# Tuning a minibinder against a Salmonella nucleoside transporter

The surface this binder covers is a stretch of beta strands and bordering loops, where glycines and hydrophobic side chains lie alongside a few charged residues. It belongs to a nucleoside transporter from Salmonella enterica, and the sequence may represent just one domain.

Target sequence: MKDGIYTVAFESSLQSVGEGIAVVSGGRVHGGDIAFTCQGRLTPPWLELEVCPYRNDIPSTLGIEGNYTLEMRYREEREGEYHFSGYVRGYPARRLDAHAVFLTPLLE

The 70-residue starting binder: SNNNSSSYEEELRKLFRYLIKLLREIIRSGTFDEEEVLRRLKNKFPGFSEEELRIFVNFLKIIFEAAKQQ

Backbone model:
Amino acid sequence: MKDGIYTVAFESSLQSVGEGIAVVSGGRVHGGDIAFTCQGRLTPPWLELEVCPYRNDIPSTLGIEGNYTLEMRYREEREGEYHFSGYVRGYPARRLDAHAVFLTPLLE
Amino acid sequence: SNNNSSSYEEELRKLFRYLIKLLREIIRSGTFDEEEVLRRLKNKFPGFSEEELRIFVNFLKIIFEAAKQQ
């Protein structure tokens, strides 16, 4: 997965939708959305992503309170576009699909 | 039956899309000025408290610092 900043659109198995942003740099991921931050590590074709709420008034798209870990697998659909699919560790029925689209390179 | 939380979430999503726009400008310039970002958010989204807006300024700072990696 090419280093850069990505816009992310996602949908959960609870049919909640959201959008976020992610930075990919040297196999590490940092990102978030309106209510959560996340960080993780790419081990192709796998992503392990730790998700942490930074506010308590917006429920998660996955219906989990507090911190959780996503175990995801990804593929390139076309240049600069990736599909991620996975689930919450410990809750395999709580799934997430995401599409990441390259926005801009990192700063040098 | 007024759904204020739904309207509030809609405003949050507008704010987040504006953060993405600001991030593109900040990456292009290579500089991140917290007080300038806060000032722009206050002007664009006057219905949010400064405390709420600083949460998003801090989020944007984290993203910017990650974008400087390597």

The binder meets this surface mainly through its first and third helices. All structures and binding outcomes here come from computational prediction, not measurement. Each mutant is made from, and compared with, the template, meaning the best design so far. Residues belong to the binder unless labelled as the target's.

## 1. I to E at position 55

I55, in the third helix, rests against target Y54. The mutant is predicted to bind worse. Glutamate still touches the tyrosine, but F59 loses target G31 and T37, suggesting that a charge here disturbs neighbouring packing.

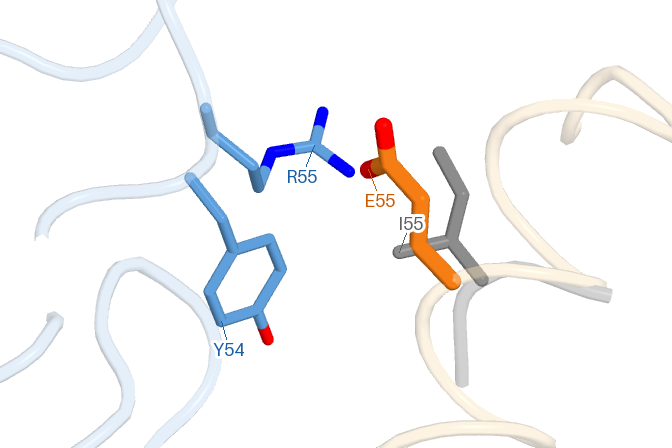
I to E at position 55, with the old side chain gray, the new one orange and target Y54 and R55 blue. These views use one predicted model apiece and draw its polar contacts as dashes; a bond that most other predictions lack is treated as absent in the text.

## 2. F to N at position 16

F16, in the first helix, lies across target G20, D33 and I34. This mutant is a far poorer predicted binder and has no reliably modelled position on the target. Glycine leaves backbone exposed, which a broad ring probably covers much better than a small polar amide.

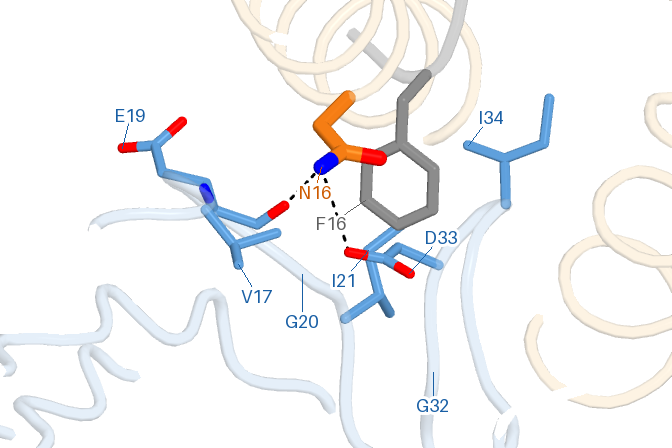
F to N at position 16, near target G20, D33 and I34.

## 3. R to E at position 13

R13, a turn earlier, leans on target I34. Predicted binding is far weaker, and the complex is too uncertain to assign contacts. Charge reversal might be unfavourable near acidic target residues such as D33, though glutamate also lacks arginine's reach.

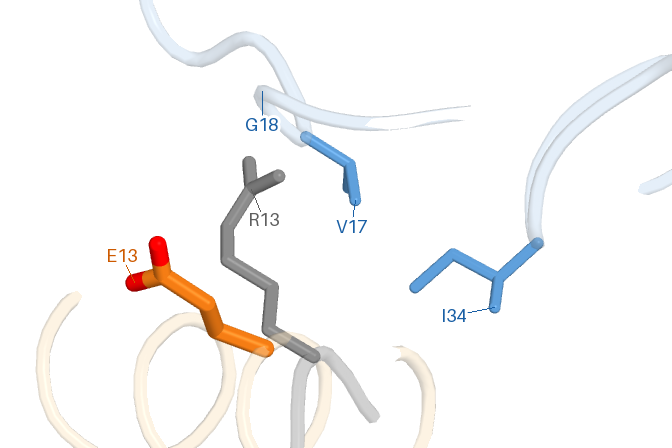
R to E at position 13, with target V17, G18 and I34.

## 4. G to D at position 30

G30 sits in the loop after the first helix and just grazes target L107. The mutant is a poorer predicted binder, without a dependable placement. The loop may need glycine's backbone freedom, or a charge may sit badly beside leucine.

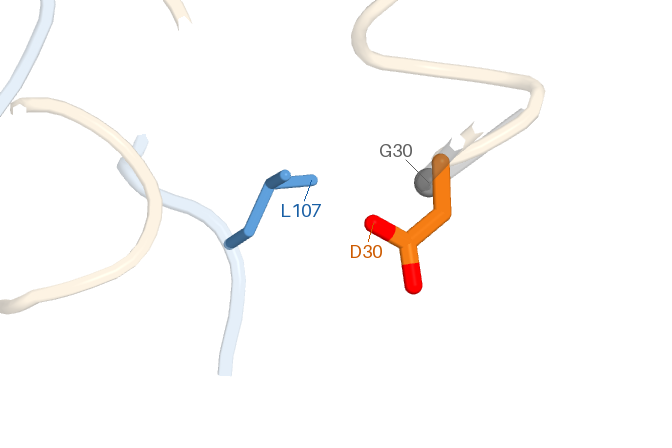
G to D at position 30, beside target L107.

## 5. I to E at position 55 and Q to G at position 69

I55 contacts target Y54, while Q69, near the binder's end, brushes target S25 and L106. Together the mutations weaken predicted binding. E55 forms a salt bridge with target R55, G69 only skims target S25, and F16 gains target I21 as F59 loses it. The charge pair apparently does not repay the losses, although the two mutations' effects are hard to separate.

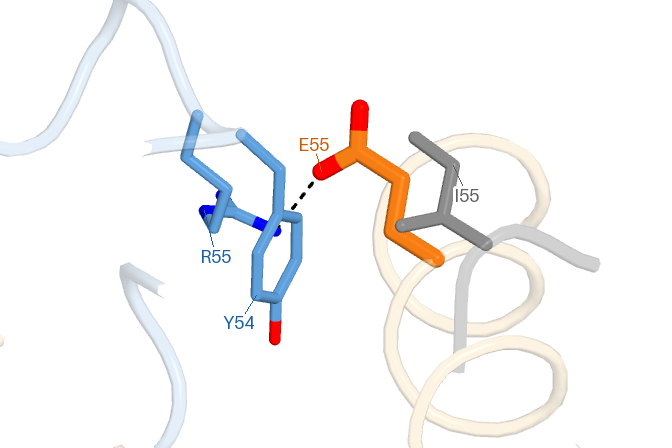
I to E at position 55, with target Y54 and R55.

## 6. L to G at position 23

L23, in the first helix, nestles against target I5 and I21. The mutant is predicted to bind far more weakly, and no trustworthy arrangement emerges. Glycine removes the hydrophobic side chain and probably destabilizes the helix too.

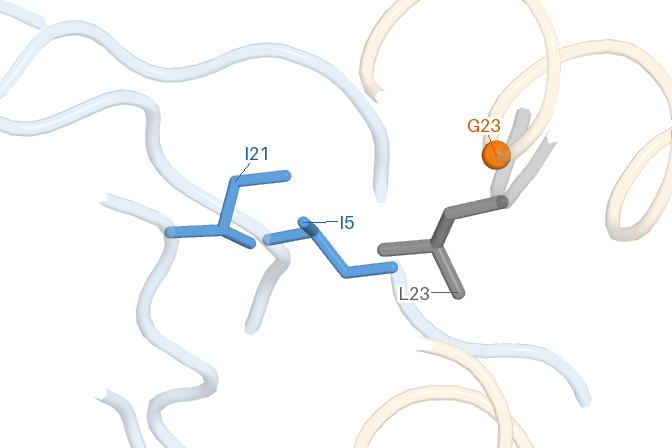
L to G at position 23, with target I5 and I21.

## 7. R to K at position 13

This mutation keeps the positive charge of R13, which touches target I34. The result is a far poorer predicted binder whose contacts cannot be trusted. Since lysine and glutamate both fare badly, arginine's length or flat guanidinium group seems to matter beyond charge alone.

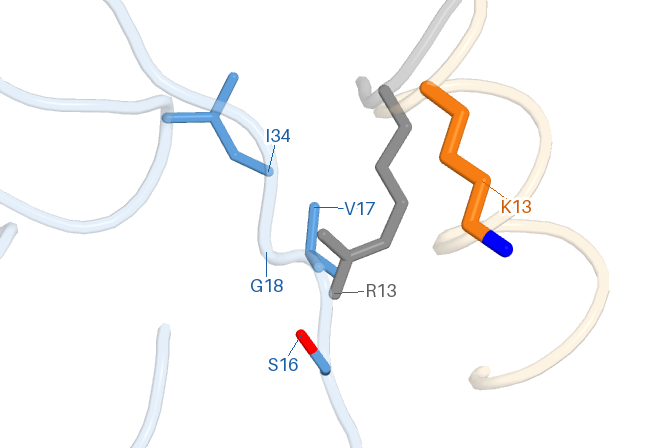
R to K at position 13, near target S16, V17, G18 and I34.

## 8. E to D at position 52 and F to H at position 56

In the third helix, E52 makes a salt bridge with target R55, and F56 lies against target I34 and Y54. The double mutant is predicted to bind better and becomes the template.

D52 keeps the salt bridge, while H56 preserves both ring contacts and adds a hydrogen bond to target R55. F16 also gains target I21. A polar ring plausibly suits this mixed hydrophobic and charged patch, but neither mutation can take the credit alone.

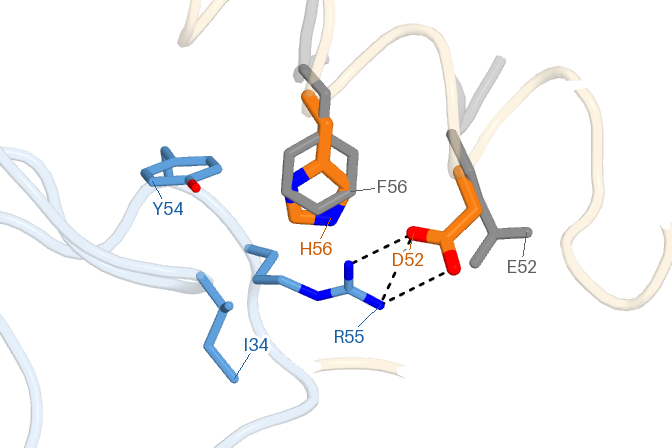
E to D at position 52 and F to H at position 56, with target I34, Y54 and R55.

## 9. S to A at position 29

S29 ends the first helix and has no lasting contact with the target. Predicted binding is about the same, so the template keeps serine. Alanine makes no steady contact either, which probably explains the indifference.

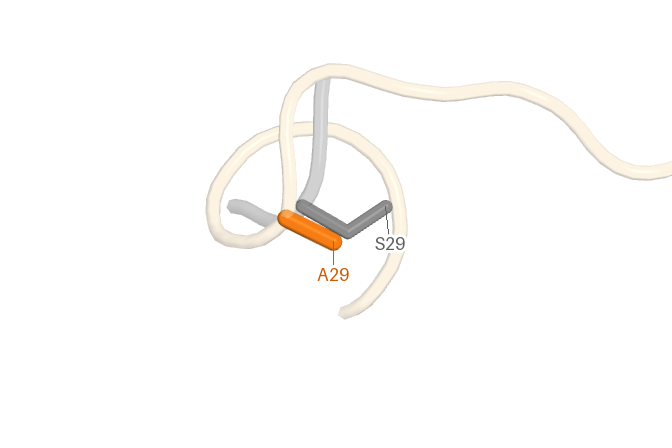
S to A at position 29, with no target residue close enough to draw.

## 10. I to V at position 27

I27, late in the first helix, touches target I5 and L107. The mutant is a better predicted binder, and V27 is carried forward. Valine, one carbon smaller, keeps target L107 but gives up target I5, while distant E9 gains target I58. The helix may settle differently, but the contacts do not clearly explain the gain.

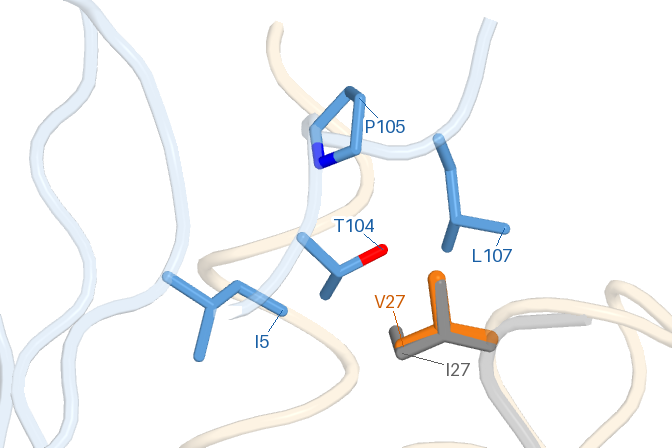
I to V at position 27, near target I5 and L107.

## 11. F to N at position 16

In the current template, F16 covers target I21 as well as G20, D33 and I34. The mutant is predicted to bind far worse, with no reliable docking arrangement. The improvements elsewhere apparently cannot replace the ring.

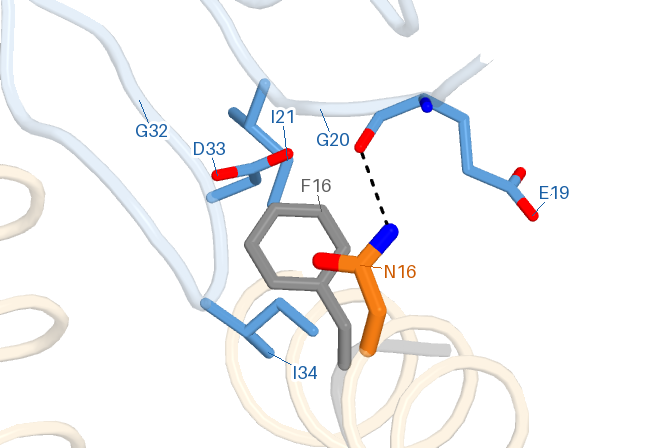
F to N at position 16, with target G20, I21, D33 and I34.

## 12. R to M at position 24 and A to G at position 67

R24, in the first helix, rests on target L103. A67, ending the third, touches target I5 and V23 and shares a backbone hydrogen bond with target L107. Predicted binding is far weaker, and the new contacts are uncertain. Glycine could loosen the helix end, or losing arginine could matter, but this pairing cannot tell us which.

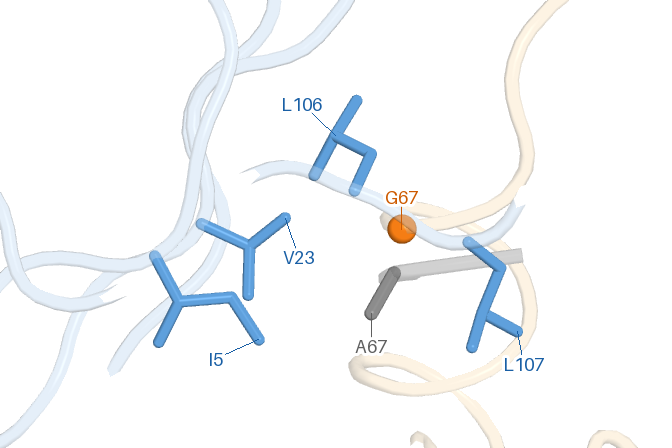
A to G at position 67, with target I5, V23, L106 and L107.

## 13. I to F at position 62

I62, in the third helix, makes no consistent target contact. The mutant is predicted to bind more tightly, so F62 joins the template. Its ring reaches target H30, T37 and Q39, probably helping by covering strand surface beyond isoleucine's reach. Even polar residues offer carbon atoms or flat faces for a ring to lie against.

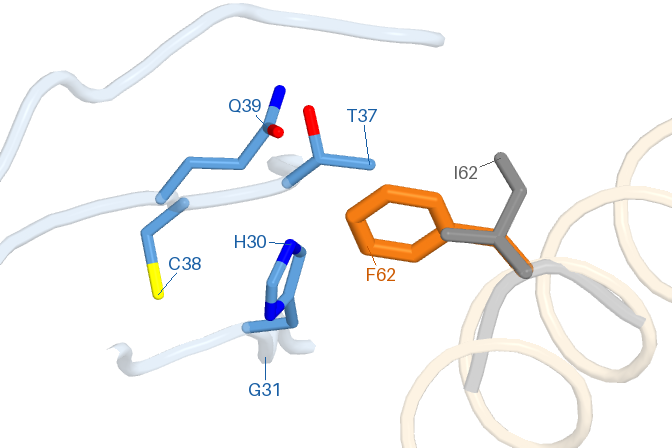
I to F at position 62, near target H30, T37 and Q39.

## 14. R to K at position 28

R28, in the first helix, does not steadily engage the target. Predicted binding is essentially unchanged, and arginine stays. Lysine likewise finds no partner, the likely reason it is tolerated, although F59 loses target I21.

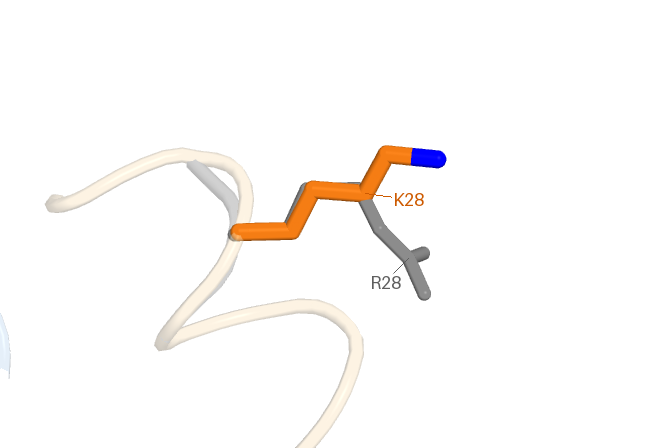
R to K at position 28, with no target residue near enough to show.

## 15. I to E at position 55

I55 still rests on target Y54, now with D52 and H56 nearby. This mutant is a far poorer predicted binder. E55 keeps the tyrosine contact and forms a salt bridge with target R55, but L12 loses that arginine and F59 again loses target G31 and T37. All three mutants carrying E55 cost F59 some packing, which may outweigh any added salt bridge.

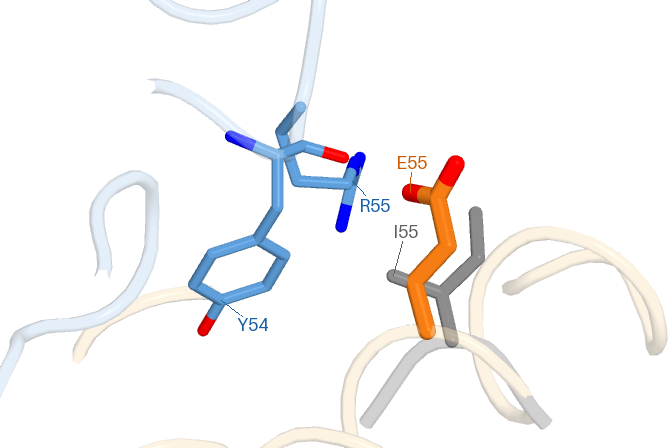
I to E at position 55, beside target Y54 and R55.

## 16. I to L at position 63

I63, in the third helix, sits on target I21 and G31. With its isomer leucine, the design is predicted to bind worse. L63 trades target I21 for V23. Despite some gains elsewhere, F62, F64 and A67 lose target Q39, L107 and I5, respectively, suggesting that side-chain branching influences how this helix sits.

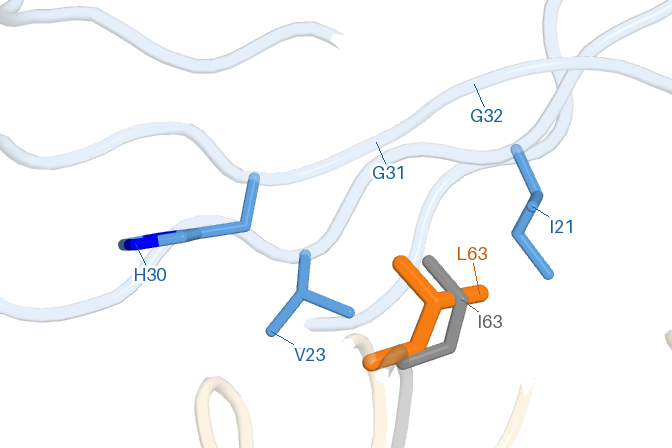
I to L at position 63, near target I21, V23 and G31.

## 17. F to N at position 16

With F62 in the template, F16 still spans target G20, I21, D33 and I34. The mutant is predicted to bind far more weakly. This time the contacts can be read: N16 touches target I34 and hydrogen-bonds to the backbone of target E19, while H56 loses target Y54 and F59 loses target I21. A hydrogen bond seems a poor exchange for broad aromatic packing.

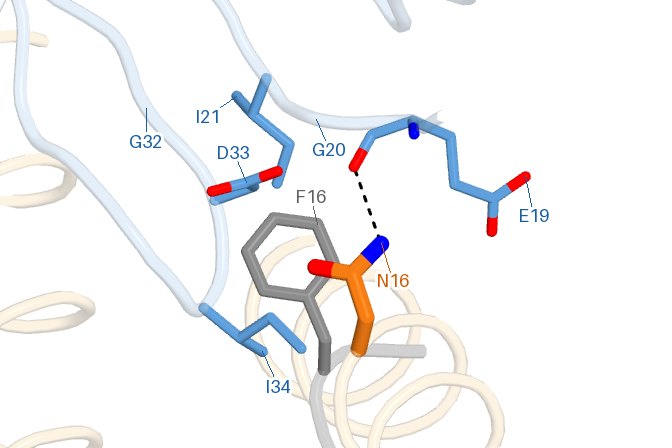
F to N at position 16, with target E19, G20, I21, D33 and I34.

## The final design and what the target wants

The best design is mutant 13, a far better predicted binder than the start, with a confidently modelled interface. It carries D52, H56, V27 and F62.

Final sequence: SNNNSSSYEEELRKLFRYLIKLLREIVRSGTFDEEEVLRRLKNKFPGFSEEDLRIHVNFLKFIFEAAKQQ

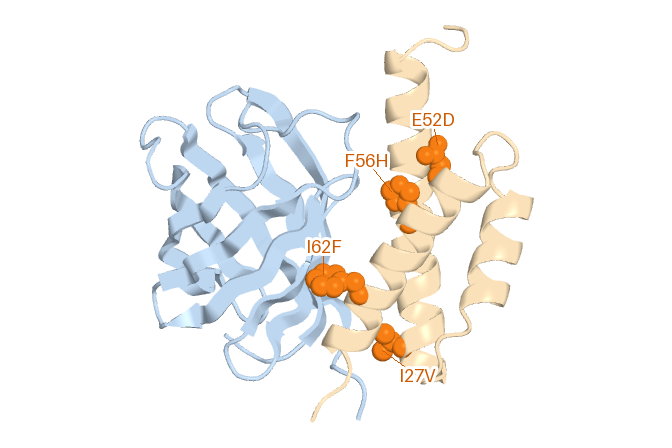
The final complex, with the target pale blue, the binder pale orange and side chains that differ from the start as orange spheres.

The predictions favor aromatic rings over the target's strands: F16 at target G20, F59 at target G31 and G32, and F62 at target H30, T37 and Q39. Around these they favor closely fitted hydrophobic side chains, namely L23 and I63 at target I21, V27 at target L107, and I55 at target Y54.

Polar contacts complete the modelled interface. D52 and H56, favored as a pair, join Y8 around target R55. R17 pairs with target E19, and the backbone of A67 hydrogen-bonds to target L107. The roles of Y8, R17 and F59 rest on contacts alone, as none is mutated. Arginine is favored at position 13, although it is not among the final design's steady contacts.

Positions 28 and 29 tolerate the conservative mutations tried. The predictions argue against asparagine at 16, glycine at 23, aspartate at 30, leucine at 63, and methionine at 24 combined with glycine at 67. They also disfavor glutamate at 55, even when it gains a salt bridge.